Client: The target is Immunity protein 10 from Streptomyces: MSNAVNRPEWLVRVVAVQENVPDSCFIVGIAEDEYGEGRYLTLQSGLEEPGEQERRLGLDSYCVVNETGGVHYGGIESVALSADQISFRFTSEAVGALSLPDQEMTLDIAPGSDVQNLRDGLRRVLTYGNPDKFPAELHI

The starting nanobody is: DVQLQASGGGSVQAGGSLRLSCVASQNLPFYGTYGWYRQVPGSQRERVALINIFGIKYAGSVEGRFTISRDNAKNSIYLQMNNLKPEDSAVYYCRALFGRDYWGQGTQVTVSS

Structure prediction before any mutation:
Amino acid sequence: MSNAVNRPEWLVRVVAVQENVPDSCFIVGIAEDEYGEGRYLTLQSGLEEPGEQERRLGLDSYCVVNETGGVHYGGIESVALSADQISFRFTSEAVGALSLPDQEMTLDIAPGSDVQNLRDGLRRVLTYGNPDKFPAELHI
Amino acid sequence: DVQLQASGGGSVQAGGSLRLSCVASQNLPFYGTYGWYRQVPGSQRERVALINIFGIKYAGSVEGRFTISRDNAKNSIYLQMNNLKPEDSAVYYCRALFGRDYWGQGTQVTVSS
Repeated sequence: MSNAVNRPEWLVRVVAVQENVPDSCFIVGIAEDEYGEGRYLTLQSGLEEPGEQERRLGLDSYCVVNETGGVHYGGIESVALSADQISFRFTSEAVGALSLPDQEMTLDIAPGSDVQNLRDGLRRVLTYGNPDKFPAELHI
Repeated sequence: DVQLQASGGGSVQAGGSLRLSCVASQNLPFYGTYGWYRQVPGSQRERVALINIFGIKYAGSVEGRFTISRDNAKNSIYLQMNNLKPEDSAVYYCRALFGRDYWGQGTQVTVSS
């Protein structure tokens, strides 16, 4: 039985949405603390569409990274974003790669966070590259 | 494992400048948290400056005088220290946090009046 208690696991206190031109990537990040010592989730994509080699290697989608050092391309089935909460559902493969406790993750967002920028960033990063890896449900 | 090598310390007169460098043995991922800490004997290690994708933070005592930066191509983290004061004298340690916590061995900064 999946986690039926819809309680936040941690509080999103910091949001980042930026292009990193030197590393040629677009980044969306959420974290529980500004010092990087807690939990976080980052999503990244390229700045340009994937090339043929990236497609052949399965590196043709957004990439998810978290505080455990786990890395996974794709793996988000759904995202829901409101003014004060974000919810994810991950594939079982992503749960393994990211050492998550559950396929579903619901986080409260601290007041004053730049939710509109987060919304725009998520729309961009989650629809990068291979459509087969886009979330089936994107309620943002 | 990641090795961090800090350098650039030395002795300077008050008002002087130094640039600390921290070179990693492998690429430093963009999502990590990188920074500089300092310690004087008998005191706890204190946070001086941090940089990550969420921004840059400085200790109040160094804000406006110190600047942290990264050069991803050189696997390096820098601390530019301007207008140095005697109270800035310490061993400075670089730190890299991404999945695991890595520390350099430190570099001594000594500021004389």

Consultant: All the structures and binding outcomes here are predictions from modelled complexes, not measurements.

Client: Numbering each chain sequentially, the binder's Leu97, in CDR3, rests against target Glu37. Tell me whether the Leu97→Lys mutant gains or loses affinity.

Consultant: It gains a great deal of predicted affinity and becomes the best design so far. Lys97 only grazes target Gly36 and Glu37, so direct contacts hardly explain the gain. A positive charge probably suits this acidic loop better than a hydrophobic side chain does.

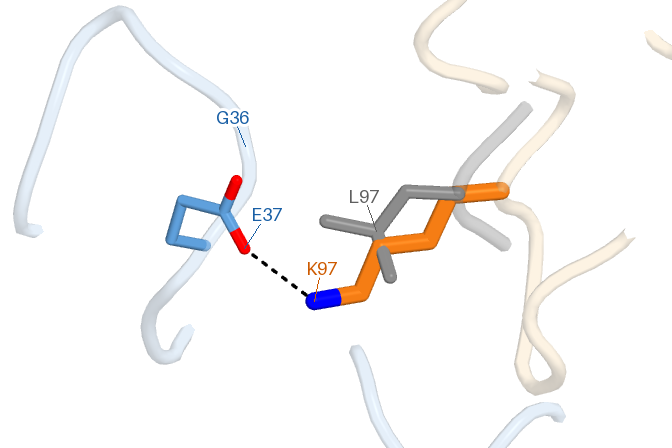
Leu97→Lys, with the old side chain gray, the new one orange, and target Gly36 and Glu37 blue. Dashes in these pictures mark polar contacts in a single prediction; the discussion ignores those that don't recur across predictions.

Client: Binder Tyr31, in CDR1, lies against target Val65. Could Tyr31→Leu cost the binder some of its grip?

Consultant: Yes, the predicted grip loosens sharply. Leucine still reaches Val65, but binder Ile53 loses target Ala16 and Ile27, and binder Phe54 trades target Val15 for Tyr40. The harm may come from unsettling that CDR2 packing.

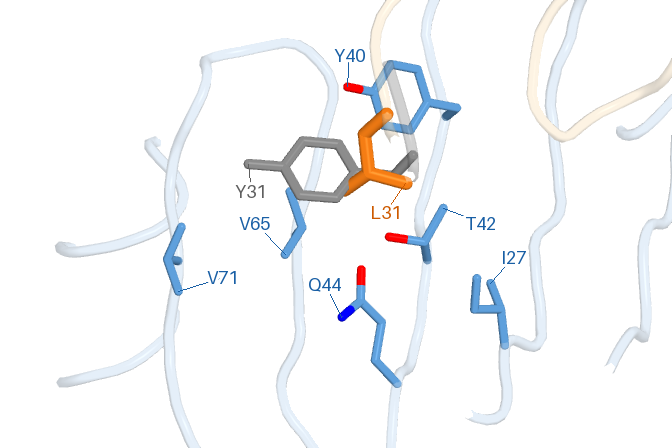
Tyr31→Leu, with target Tyr40, Thr42 and Val65.

Client: Should Tyr31→Asn, at that same contact with target Val65, be considered a downgrade from the best design so far?

Consultant: Yes, a predicted downgrade. Asparagine forms a hydrogen bond to target Thr42 but gives up Val65. The polar contact apparently cannot make up for the lost hydrophobic one.

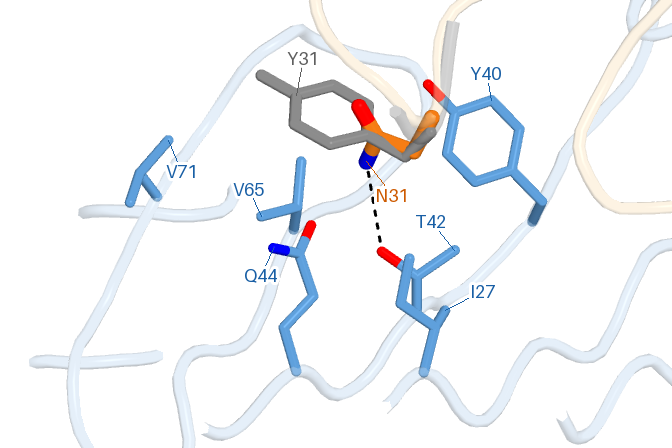
Tyr31→Asn, with target Thr42, Gln44 and Val65.

Client: Consider Lys97→Val, replacing the lysine that skims target Gly36 and Glu37. Does it raise, lower or preserve binding?

Consultant: It lowers predicted binding greatly, so Lys97 stays. Valine makes no lasting contact. Binder Asn52 shifts its hydrogen bond from the backbone of target Glu34 to that of Tyr35, and CDR2 loses contact with target Val15 and Ala16. With leucine and valine both inferior, positive charge looks like the useful property here.

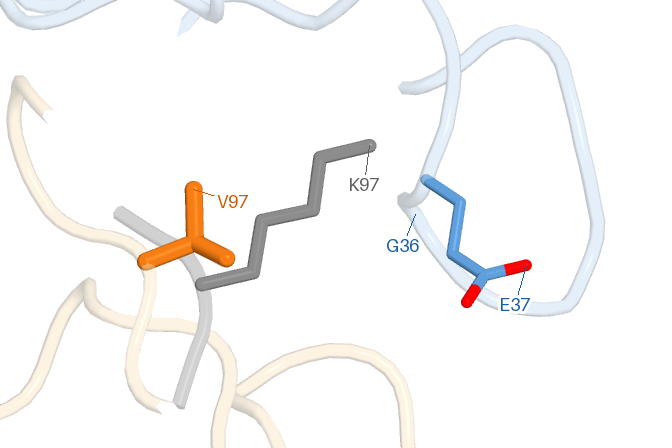
Lys97→Val beside target Gly36 and Glu37.

Client: Back to the binder tyrosine touching target Val65. How does Tyr31→Val change affinity?

Consultant: It probably leaves it unchanged, according to the model, and Tyr31 is kept. Valine touches both Thr42 and Val65 of the target. An aromatic ring therefore seems unnecessary, although leucine's result suggests that shape matters as well as hydrophobicity.

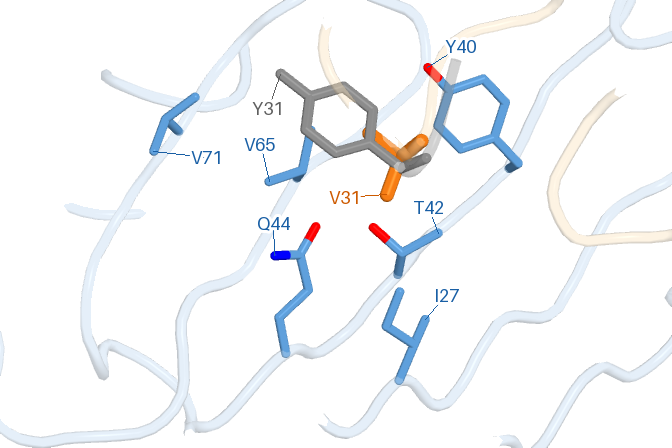
Tyr31→Val, with target Ile27, Thr42 and Val65.

Client: Binder Phe54, in CDR2, nestles against target Val14, Val15, Ala16, Gly29, Ile30 and Ala31. Describe how the Phe54→Glu mutant binds compared with the best design so far.

Consultant: It is predicted to bind far more weakly. The model cannot place this mutant reliably, so its contacts are unknown. Burying a charge against these nonpolar strand residues would probably be costly, as would losing the ring.

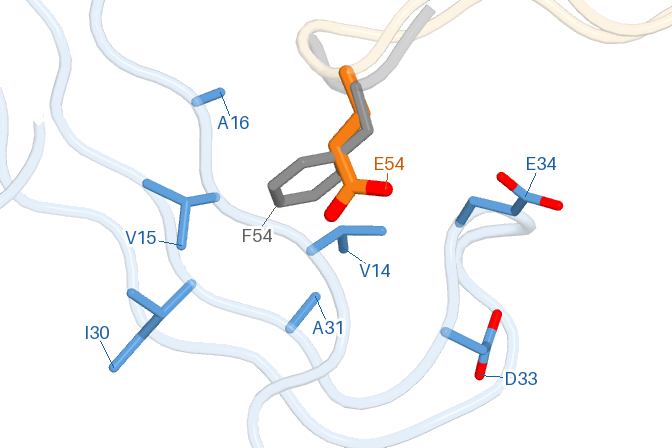
Phe54→Glu laid onto the earlier design's pose, with target Val14, Val15, Ala16, Ile30 and Ala31.

Client: Leu50, also in the binder's CDR2, leans on target Tyr35. Tell me whether Leu50→Phe gains or loses affinity.

Consultant: It loses a lot of predicted affinity. Phenylalanine still meets Tyr35, but binder Ile53 exchanges target Ala16 for Thr42, and binder Phe54 loses target Val15. The larger side chain may nudge the loop out of its seat.

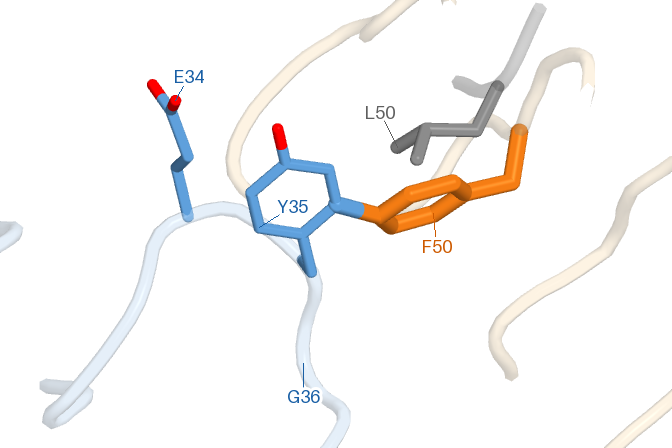
Leu50→Phe beside target Glu34, Tyr35 and Gly36.

Client: Could Phe54→Tyr, adding a hydroxyl to the ring that covers target Val14 to Ala16 and Gly29 to Ala31, cost the binder some grip?

Consultant: No, the modelled grip tightens, and this becomes the best design so far. Tyrosine covers much the same patch and hydrogen-bonds to the backbone of target Ile30, which may account for the gain. CDR1 adjusts too: binder Tyr31 reaches target Thr42, binder Thr33 reaches target Gly36, and binder Phe30 leaves target Cys25.

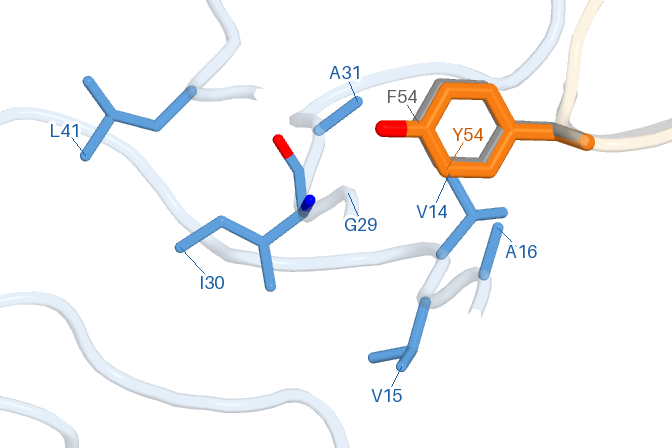
Phe54→Tyr, with target Val14, Ala16, Gly29, Ile30 and Ala31.

Client: The binder's Phe30, in CDR1, now contacts target Gln18, Asn20 and Ile27. We would like to know whether Phe30→Ile is a downgrade.

Consultant: No, it is a predicted upgrade, carried forward with Tyr54 and Lys97. Isoleucine keeps Asn20 and Ile27 and lets go of Gln18, against which binder Ile53 now settles. A smaller hydrophobic side chain may allow the two loops to fit the surface together more comfortably.

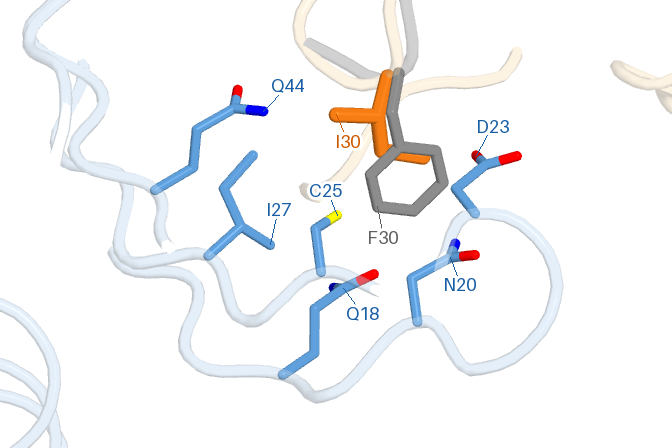
Phe30→Ile, with target Gln18, Asn20 and Ile27.

Client: Consider Tyr54→Phe in this new design, removing the hydroxyl from the residue that bonds to target Ile30's backbone. Does it raise, lower or preserve binding?

Consultant: It roughly preserves predicted binding, and Tyr54 stays. Phenylalanine covers the same patch, touching target Ile30 without the hydrogen bond. That tempers the earlier result: the ring seems to do most of the work, while the hydroxyl's benefit is uncertain or depends on the surrounding residues.

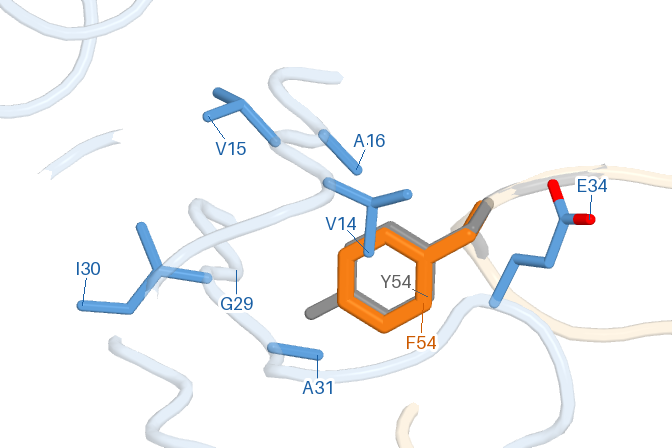
Tyr54→Phe, with target Val14, Ala16, Gly29, Ile30 and Ala31.

Client: Binder Thr33, in CDR1, only brushes target Tyr35 and Gly36. How does Thr33→Ser change affinity?

Consultant: It is expected to leave it about the same, so the mutation is not adopted. Serine makes the same light contacts, suggesting that threonine's methyl group contributes little. A salt bridge appears between binder Arg47 and target Glu37 without evident benefit.

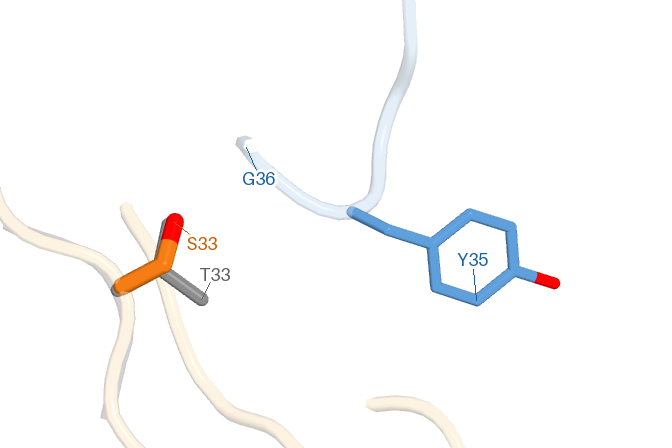
Thr33→Ser beside target Tyr35 and Gly36.

Client: Binder Tyr54 spans the target's nonpolar strand patch and bonds to its backbone. Describe how the Tyr54→Thr mutant binds compared with the best design so far.

Consultant: It binds much more weakly in the prediction, with no trustworthy bound arrangement to inspect. Threonine has a hydroxyl but is probably too short to cover the patch. Since it is uncharged, glutamate's trouble may also have been largely the missing ring.

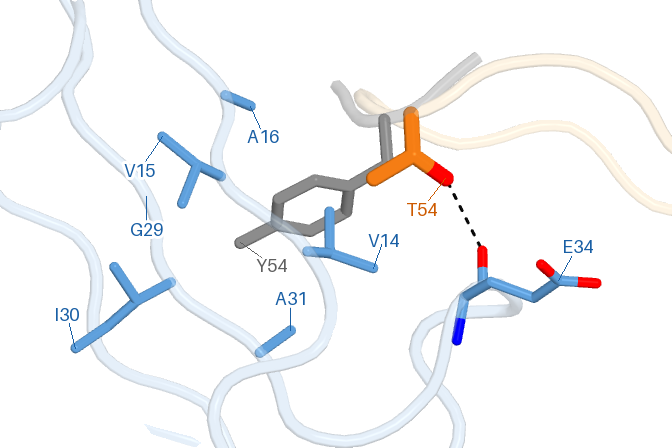
Tyr54→Thr laid onto the earlier design's pose, with target Val14, Ala16, Gly29, Ile30 and Ala31.

Client: Binder Tyr31 now touches target Thr42 as well as Val65. Tell me whether Tyr31→Leu gains or loses affinity in this setting.

Consultant: It again loses heavily in predicted affinity. Leucine keeps both contacts and adds target Ile27, but binder Ile53 loses its packing against Gln18 and Ile27, and binder Asn72 loses its hydrogen bond to target Asp23. Both leucine mutants disturb Ile53, which suggests that a side chain can fit locally at its neighbour's expense.

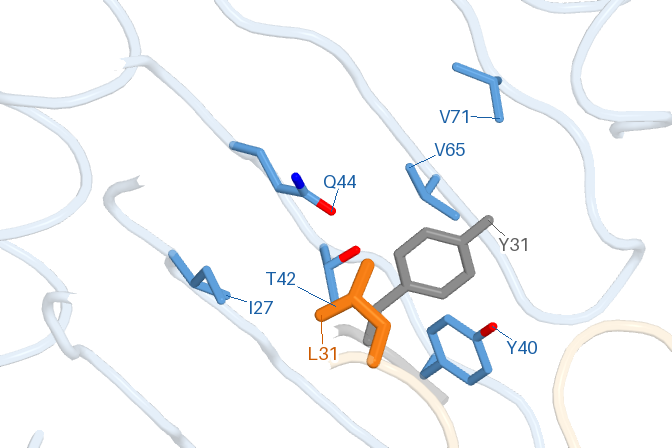
Tyr31→Leu, with target Ile27, Thr42 and Val65.

Client: Could Thr33→Val, at the light contact with target Tyr35 and Gly36, cost the binder some grip?

Consultant: Yes, the computed grip loosens. Valine sits against Gly36, and binder Lys97 gains a salt bridge to target Glu37, so the contacts do not explain the loss. Because serine is tolerated and valine is close to threonine in shape, the hydroxyl may be what matters.

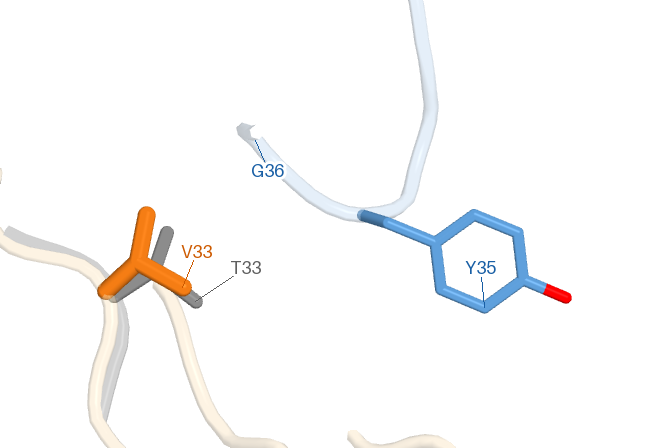
Thr33→Val beside target Tyr35 and Gly36.

Client: Binder Ile53, in CDR2, fits against target Ala16, Gln18 and Ile27, and its backbone hydrogen-bonds to Gln18. Should Ile53→Phe be considered a downgrade?

Consultant: Yes, a large predicted downgrade. Phenylalanine touches the same target residues plus Val17 and Gly29, but the backbone hydrogen bond disappears, and binder Asn72 no longer rests against target Asp23. The bulkier ring probably props the binder away from its preferred position.

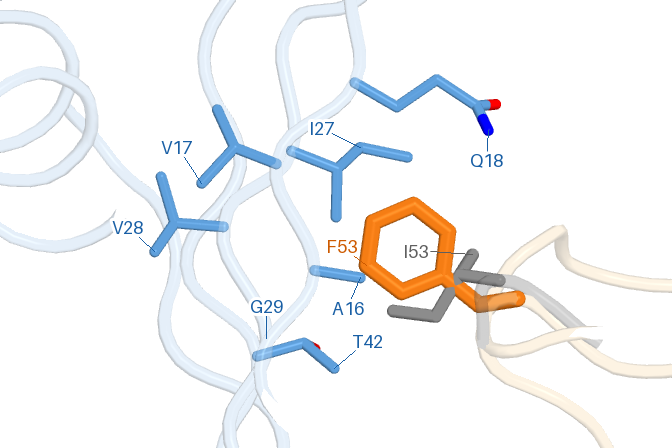
Ile53→Phe, with target Ala16, Val17, Gln18, Ile27 and Gly29.

Client: Consider Asn52→Asp, where the binder's CDR2 asparagine hydrogen-bonds to the backbone of target Glu34. Does it raise, lower or preserve binding?

Consultant: It lowers predicted binding. Aspartate scarcely reaches Glu34, and both the hydrogen bond and binder Lys57's salt bridge to that residue are lost. Aspartate lacks the amide's hydrogen-bond donor and brings negative charge to an acidic loop, either of which could be responsible.

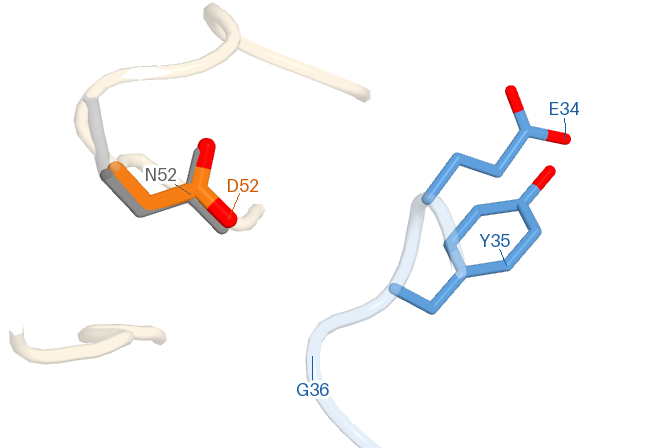
Asn52→Asp beside target Glu34, Tyr35 and Gly36.

Client: Which design comes out best overall?

Consultant: The Phe30→Ile/Phe54→Tyr/Leu97→Lys mutant, which has a confidently modelled interface and is predicted to bind far better than the starting nanobody. Its sequence is: DVQLQASGGGSVQAGGSLRLSCVASQNLPIYGTYGWYRQVPGSQRERVALINIYGIKYAGSVEGRFTISRDNAKNSIYLQMNNLKPEDSAVYYCRAKFGRDYWGQGTQVTVSS

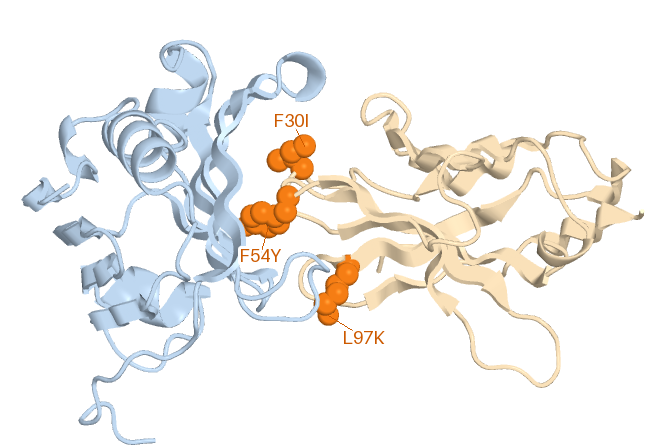
The whole final complex, with the target pale blue, the binder pale orange and the side chains that differ from the start as orange spheres.

Client: What does this target want from a binder?

Consultant: On the target's strands, the predictions favor an aromatic ring, tyrosine or phenylalanine, at binder position 54, and isoleucines at 53 and 30 around target Ile27. Binder position 31 accepts tyrosine or valine against target Thr42 and Val65.

Along the target's acidic loop, they favor positive charge and hydrogen-bond donors: binder Asn52 and Lys57 at target Glu34, and binder Arg95 at target Glu37, with binder Lys97 nearby. Binder position 33 suits threonine or serine. Binder Leu50 and Arg47 lie against target Tyr35, and elsewhere binder Asn72 bonds to target Asp23. The roles of Arg47, Lys57, Asn72 and Arg95 rest on modelled contacts alone, since no mutant changes them.

The predictions argue against losing the ring at binder position 54, enlarging 50 or 53 to phenylalanine, and placing leucine or asparagine at 31, valine at 33, aspartate at 52, or leucine or valine at 97. Extra contacts at one position tend not to pay when they disturb the seating of CDR2.